# Fitting a helical minibinder to a basic patch on a DNA-binding protein

A surface crowded with lysine and arginine poses an awkward chemical problem. Its long, flexible, positively charged side chains are comfortable in water, and a binder has to offer them something better. This site also has a histidine, an aspartate, a few hydrophobic side chains and polar loops to accommodate. It belongs to a sigma factor-like helix-turn-helix DNA-binding protein from Nostocaceae.

Target sequence: MDICTSGVEAINLKEIVIALNDLLTAIYGIETRLSNLLIDIGFDKTQVECLPKHHLQQVVLGFLENLKQKLITFHDGERAYKIISRYYGLDGKPRATLQSLGEQLTISRERVRQLKEKTLKKCRNKSSRQFFETELQQEAAQLLSTLS

Starting design, a 72-residue minibinder: GFPPDFDLEQFEDLLDDLDDDYLDVMQDLDQELARHPGLAGEIARRKRQARRAERRMRRRLIRQWRRHLRAQ

Structure prediction before any mutation:
Amino acid sequence: MDICTSGVEAINLKEIVIALNDLLTAIYGIETRLSNLLIDIGFDKTQVECLPKHHLQQVVLGFLENLKQKLITFHDGERAYKIISRYYGLDGKPRATLQSLGEQLTISRERVRQLKEKTLKKCRNKSSRQFFETELQQEAAQLLSTLS
Amino acid sequence: GFPPDFDLEQFEDLLDDLDDDYLDVMQDLDQELARHPGLAGEIARRKRQARRAERRMRRRLIRQWRRHLRAQ
Repeated sequence: MDICTSGVEAINLKEIVIALNDLLTAIYGIETRLSNLLIDIGFDKTQVECLPKHHLQQVVLGFLENLKQKLITFHDGERAYKIISRYYGLDGKPRATLQSLGEQLTISRERVRQLKEKTLKKCRNKSSRQFFETELQQEAAQLLSTLS
Repeated sequence: GFPPDFDLEQFEDLLDDLDDDYLDVMQDLDQELARHPGLAGEIARRKRQARRAERRMRRRLIRQWRRHLRAQ
């Protein structure tokens, strides 16, 4: 299991991790990486740094799915998720601009910006933070126990 | 009423959701006016109705929030 199934998956994972870290930084208001969250919820720095790539991919994709599940529970959550996922490029594809999202959604660029900021605000509330932390801890703990 | 652990941030989010719904309604009415300029009077009336409904709901939410705070 040491060899990635394809170079495209490895490249795509790197872009997705960058996108996720940018989103986390936007949510928390300070530079925040997924690795920081794992350490904050109690994982050892060495465990995080030595995580094999395919396990890292599982944690990243799991977190992104949990993010999607949480966002779709928000008011008009499908629109909120489309804005966030496309603006940050969470699928590894080129990031959308606020202007292009406004064209797709038939609203102004400024309206998209406002909706994006409101969605980020909701992601940093207590209920959302607890959800993300709990789900991340469960996924990472399961994975790390498998490695031991 | 609100759940016992409902906090100020969640209440502010709820008011923001109400504003978003109102703005979406206004945008829809502006688009309808652009397609049907002869309906200007009707659309103006519907805009006034939407403003009144938003104000009623906002007042209701604020009253519920005040009751929630007193129960803490």

All structures and binding outcomes here come from computation, and experiments could tell a different story.

The binder meets the target with its first helix. Binder residues Glu9, Asp13, Asp16 and Asp17 face the target stretch from Lys118 to Asn125, while Asp20, Asp21, Leu23, Asp24 and Gln27 lie toward the target's His75, Arg79, Ile107 and Arg111. Each trial edits the best design so far, called the template.

1. Given D17T, the variant is expected to fall short of the template in binding the target. Binder Asp17 rests against the target's His75 and forms a salt bridge with Lys122. Threonine has no charge to offer the lysine, and its branched side chain is less at home in a helix. Either could matter, but the variant has no reliable modelled pose to check. Asp17 stays.

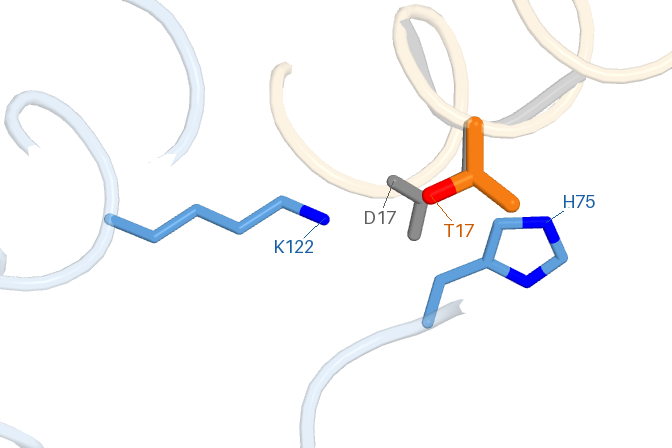
D17T, laid onto the template's pose near target His75 and Lys122, with the old side chain in gray, the new one in orange and target residues in blue. Throughout, dashed lines are the polar contacts of just the one model drawn; the text counts only contacts that most of the models share.

2. In comparison to the template, the binder carrying D24Q shows a predicted loss of affinity. Binder Asp24 makes salt bridges with the target's Arg79 and Arg111, but also sits near the like charge of target Asp76. A neutral glutamine would remove the repulsion and the salt bridges together, which appears to be a poor trade. Its placement is too uncertain to confirm that, and the edit is dropped.

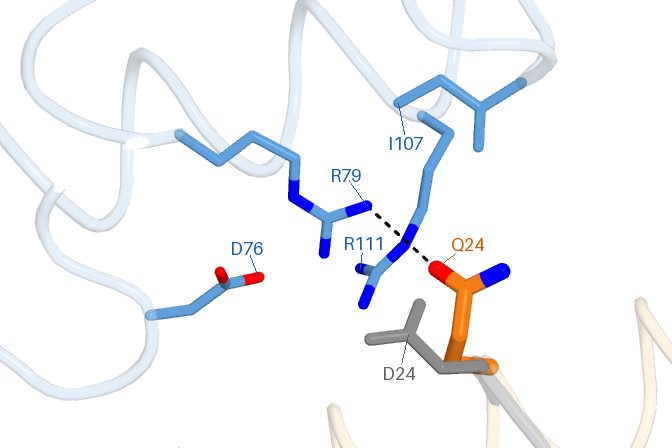
D24Q beside target Asp76, Arg79, Ile107 and Arg111.

3. If the binder is edited by D17N, it is predicted to bind less strongly. Asparagine keeps roughly the shape of Asp17, which could suit the contact with target His75, but it cannot form the salt bridge to Lys122. No dependable pose emerges, although the similar result with threonine points to charge as the missing ingredient. The template is unchanged.

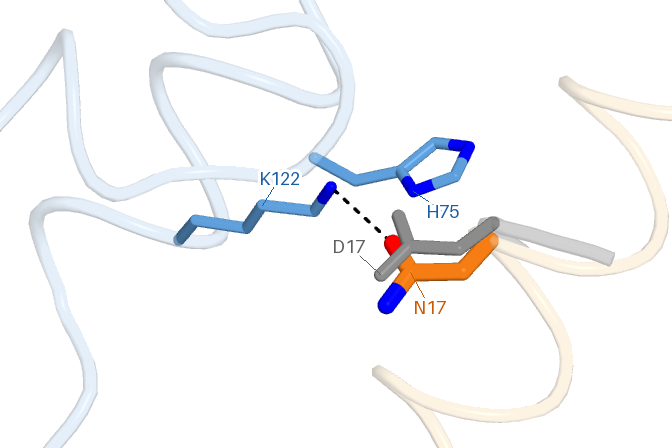
D17N near target His75 and Lys122.

4. According to the prediction, the D20S variant binds far better than the template. Binder Asp20 has salt bridges to the target's Arg111 and Lys118, lies against Leu115 and Lys118, and hydrogen bonds to Arg111 through its backbone. Ser20 keeps the backbone bond, adds a side-chain hydrogen bond to Arg111 and still touches Lys118. Meanwhile, binder Asp17 picks up a salt bridge to that lysine.

Why should giving up a charge help? Perhaps a carboxylate is costly to bury beside a leucine, whereas a small hydroxyl fits easily and leaves Lys118 to another partner. D20S enters the template.

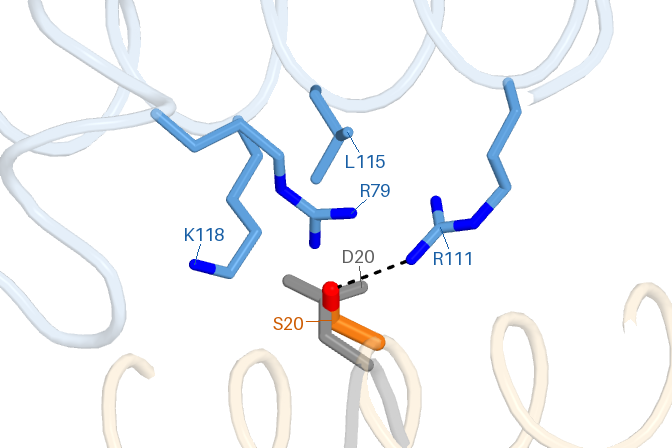
D20S among target Arg79, Arg111, Leu115 and Lys118.

5. Given D24E, binding is expected to fall far below that of the template. Glutamate keeps the charge with which binder Asp24 engages target Arg79 and Arg111, but carries it one carbon farther out. The variant cannot be placed with confidence, so the cause is uncertain. Since glutamine is also longer and also fares worse, this position may need aspartate's short reach. Asp24 remains.

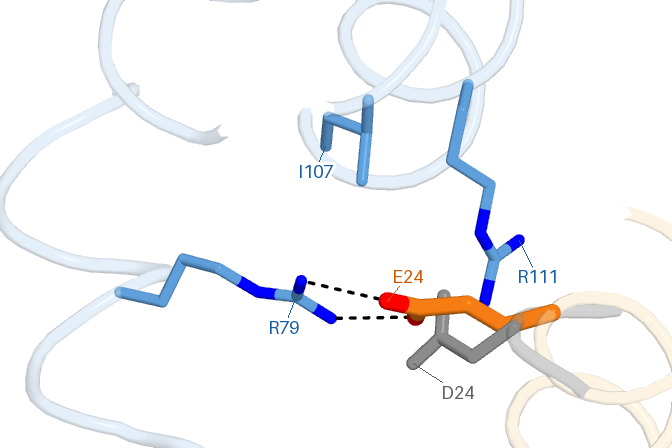
D24E beside target Arg79, Ile107 and Arg111.

6. Compared with the template, the binder carrying Q64E shows about the same predicted affinity. Position 64 lies on the binder's second helix, and neither glutamine nor glutamate makes lasting contact with the target. Extra negative charge this far from the basic patch seems to accomplish little, and the edit is not kept.

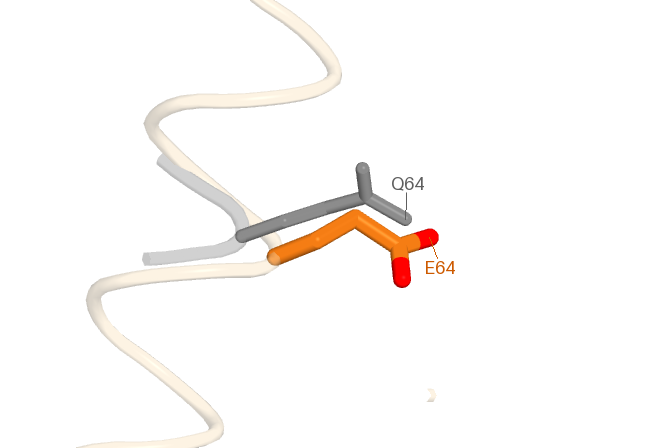
Q64E, with no target residue close enough to be drawn.

7. If D17N is made in the template that now contains Ser20, the binder is predicted to hold the target less strongly. Here binder Asp17 forms salt bridges with both Lys118 and Lys122 of the target. Asn17 still leans on His75 and hydrogen bonds to Lys118, but the ion pairs are gone. Binder Asp13 gains a salt bridge to Lys122 while losing its hydrogen bond to target Asn125. A neutral amide appears to be an incomplete substitute between these lysines, so Asp17 is retained.

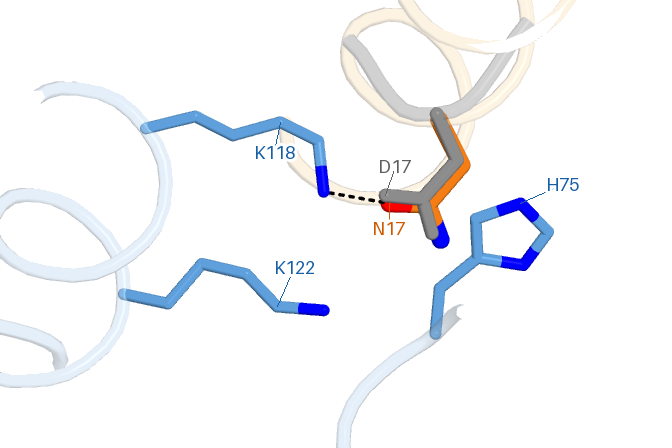
D17N with target His75, Lys118 and Lys122.

8. According to the prediction, the E9Y variant binds far worse than the template. Binder Glu9, near the start of the first helix, lies against target Asn125 and hydrogen bonds to the backbone of Lys126. Tyr9 only grazes Asn125 and loses the hydrogen bond. The ring apparently finds little to settle against here, and it does not replace the carboxylate's hold on the backbone. Glu9 stays.

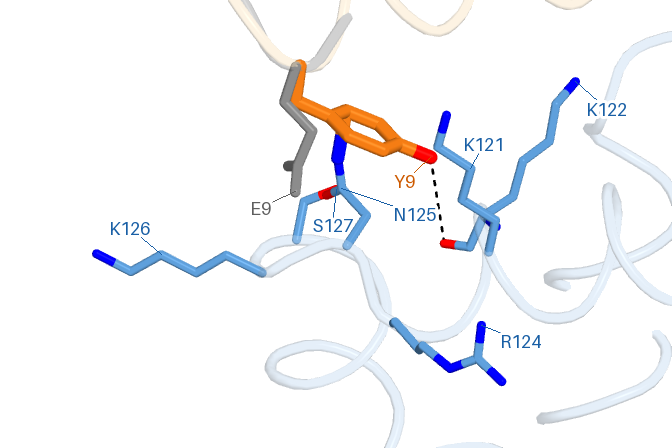
E9Y near target Lys121, Lys122 and the stretch from Arg124 to Ser127.

9. Given Q27E, the variant is expected to surpass the template in binding the target. Binder Gln27 sits against the target's Ile107, Ser108 and Arg111. Glu27 preserves those contacts and adds hydrogen bonds to both the backbone and the side chain of Ser108. A carboxylate is well suited to accepting bonds from a backbone NH and a neighbouring hydroxyl, which probably contributes to the gain. At the other end of the interface, binder Glu9 also acquires hydrogen bonds to target Ser127. Q27E is carried forward.

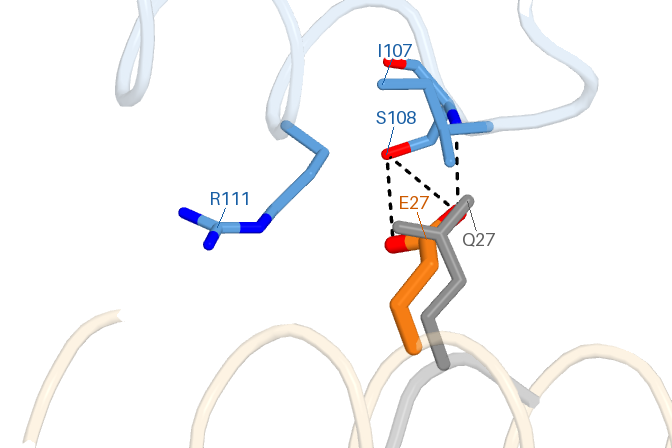
Q27E against target Ile107, Ser108 and Arg111.

10. Relative to the template, the binder carrying D13N shows essentially no change in predicted affinity. Binder Asp13 rests on target Lys122 and hydrogen bonds to Asn125, and Asn13 does the same. The aspartate has no salt bridge in this template, which may be why its charge is dispensable. With no advantage to the edit, Asp13 stays.

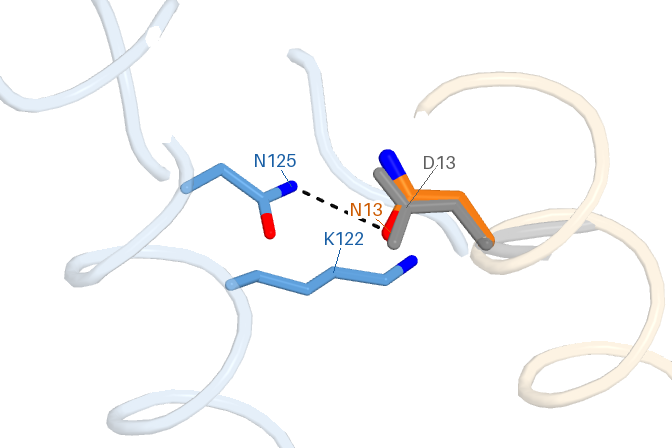
D13N next to target Lys122 and Asn125.

11. If the binder is edited by D17N/E27H, it is predicted to bind much less strongly. Binder Asn17 keeps the contact with target His75, but has only hydrogen bonds to Lys118 and Lys122 where Asp17 has salt bridges. His27 just brushes target Ser108, giving up Glu27's hydrogen bonds there and its contacts with Ile107 and Arg111. Elsewhere, binder Glu9 loses its bond to the Ser127 side chain, and Asp13 exchanges its bond to Asn125 for a salt bridge with Lys122.

D17N alone is unfavorable in earlier templates, and the histidine plausibly adds to the damage, but this trial cannot divide the loss between them. Neither edit is kept.

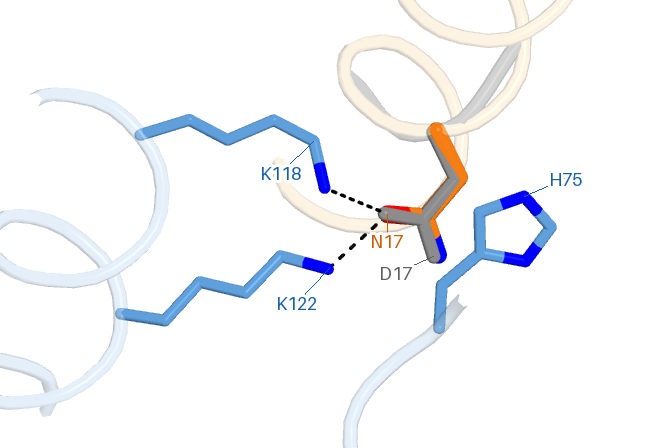
The D17N edit of D17N/E27H, with target His75, Lys118 and Lys122.

12. According to the prediction, the L8D/E27D variant binds better than the template. Binder position 8 has no persistent target contact as either leucine or aspartate. Asp27 keeps the hydrogen bonds to the backbone and side chain of target Ser108, along with the contact to Arg111. It no longer touches Ile107, against which binder Gln31 now settles. The shorter acid may let this end of the helix seat better, though an indirect effect of Asp8 is also possible, and neither edit is tested alone. Both enter the template.

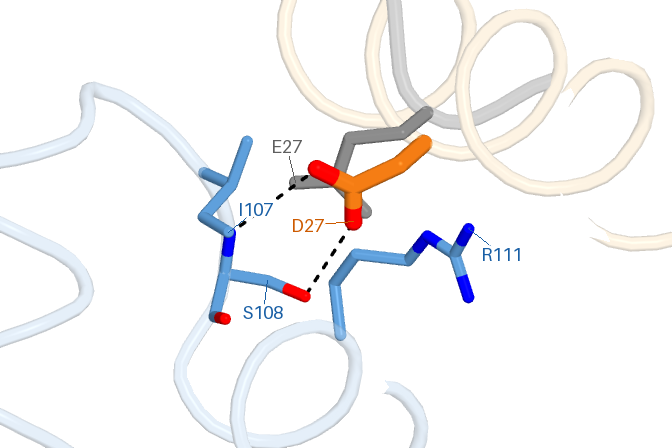
The E27D edit of L8D/E27D, beside target Ile107, Ser108 and Arg111.

13. Given E9L, the variant is expected to fall far short of the template in binding. Binder Glu9 now touches target Asn125 and hydrogen bonds to the backbones of Lys126 and Ser127, as well as to the Ser127 hydroxyl. Leucine's side chain can make none of those bonds, and it keeps no regular contact with the target. Together with the tyrosine result, this suggests that the spot calls for a strong hydrogen-bond acceptor. Glu9 is retained.

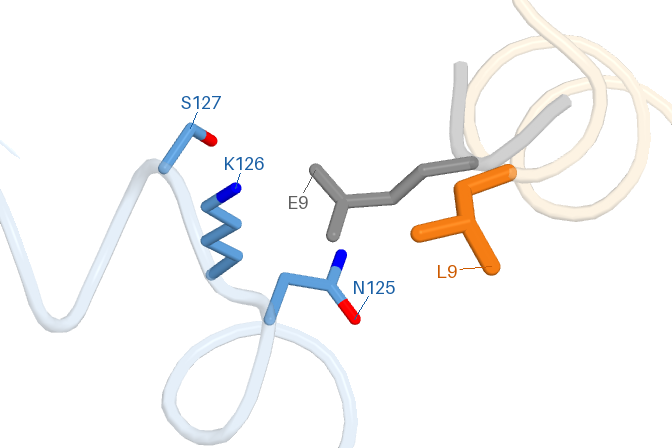
E9L near target Asn125, Lys126 and Ser127.

14. In comparison to the template, the binder carrying D16R/L23W shows a large predicted loss of affinity. Binder Asp16 forms a salt bridge with target Lys121, and Leu23 lies against target Arg111. Arginine would put a positive charge opposite the lysine, while tryptophan might crowd Arg111. Both explanations are conjecture, since the variant has no trustworthy pose and the edits come together. The template keeps Asp16 and Leu23.

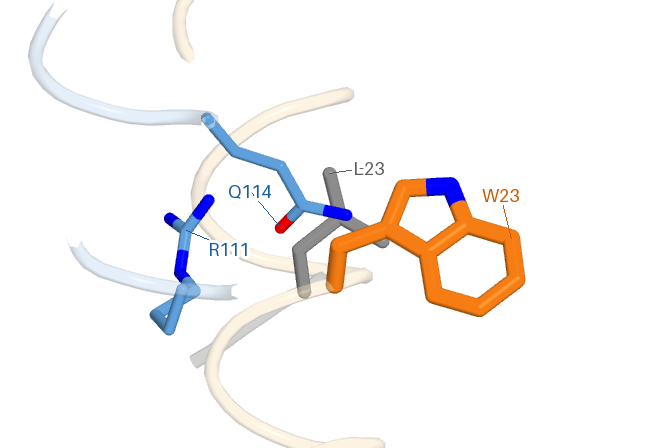
The L23W edit of D16R/L23W, laid onto the template's pose near target Arg111 and Gln114.

15. If the binder is edited by S20W, its predicted binding becomes far weaker. Binder Ser20 hydrogen bonds to target Arg111 and touches Lys118. Trp20 spreads across the target's His75, Asp76, Leu115 and Lys118 and hydrogen bonds to Asp76, but keeps only the backbone bond to Arg111. Other binder residues lose ground: Asp17 gives up its salt bridge to Lys118, Asp13 its contact with Lys122, and Gln31 its contact with Ile107. The bulky ring seems to make its own contacts at the expense of the rest of the helix. Ser20 stays.

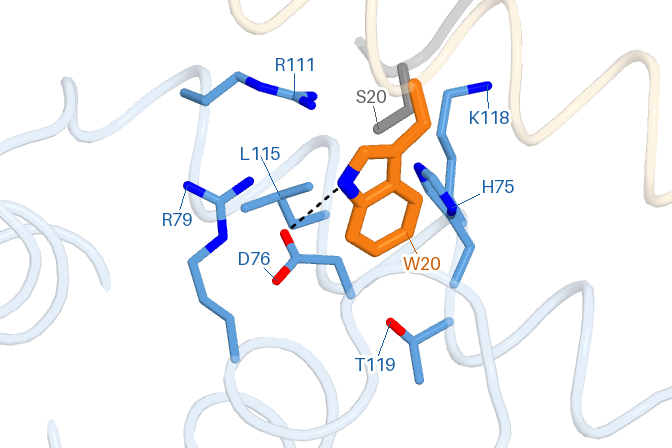
S20W among target His75, Asp76, Arg79, Arg111, Leu115, Lys118 and Thr119.

16. According to the prediction, the D13N variant of the current template binds about as well as the template itself. Once again, binder Asn13 reproduces Asp13's contact with target Lys122 and its hydrogen bond to Asn125. Shape and hydrogen bonding appear to count for more than charge here. The edit is not adopted.

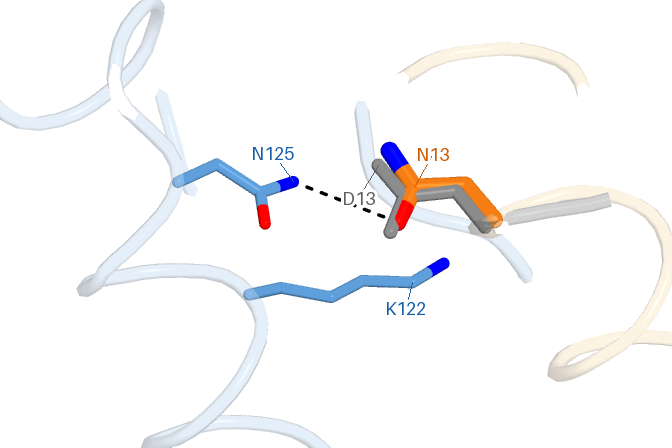
D13N in the current template, next to target Lys122 and Asn125.

The best design overall is the template from trial 12, which differs from the start by L8D/D20S/Q27D. It is predicted to bind far better than the starting design, and its interface is modelled with confidence.

Final sequence: GFPPDFDDEQFEDLLDDLDSDYLDVMDDLDQELARHPGLAGEIARRKRQARRAERRMRRRLIRQWRRHLRAQ

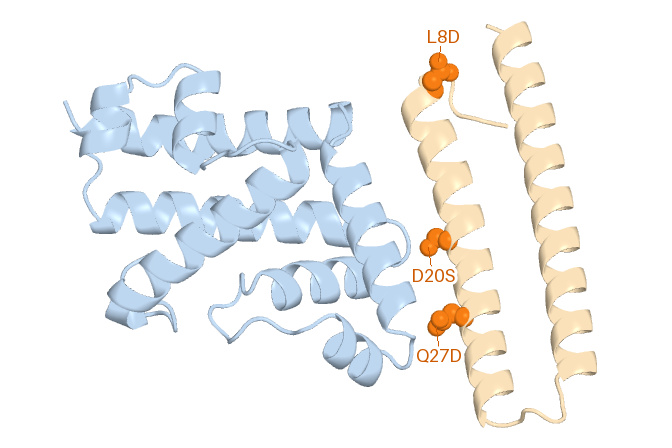
The final complex, with the target in pale blue, the binder in pale orange and the side chains that differ from the start as orange spheres.

So what does this target want? The predictions favor a helix that presents carboxylates at particular places. Binder Asp17 pairs with target Lys118 and Lys122, and binder Asp24 with target Arg79 and Arg111, where even glutamate is a poor replacement. Toward the ends of the interface, acids serve as hydrogen-bond acceptors: binder Glu9 at target Lys126 and Ser127, and an aspartate or glutamate at binder position 27 at target Ser108. In the middle, position 20 does best with a small, neutral serine, while position 13 accepts either aspartate or asparagine.

Supporting contacts come from binder Asp16 with target Lys121, Asp21 with His75, Leu23 with Arg111, and Gln31 with Thr106 and Ile107, although none of these binder residues is edited on its own. The predictions argue against neutralizing position 17, lengthening position 24, putting leucine or tyrosine at position 9, and filling position 20 with an acid or a large ring. Even on this basic surface, they reward negative charge only where it fits its partners.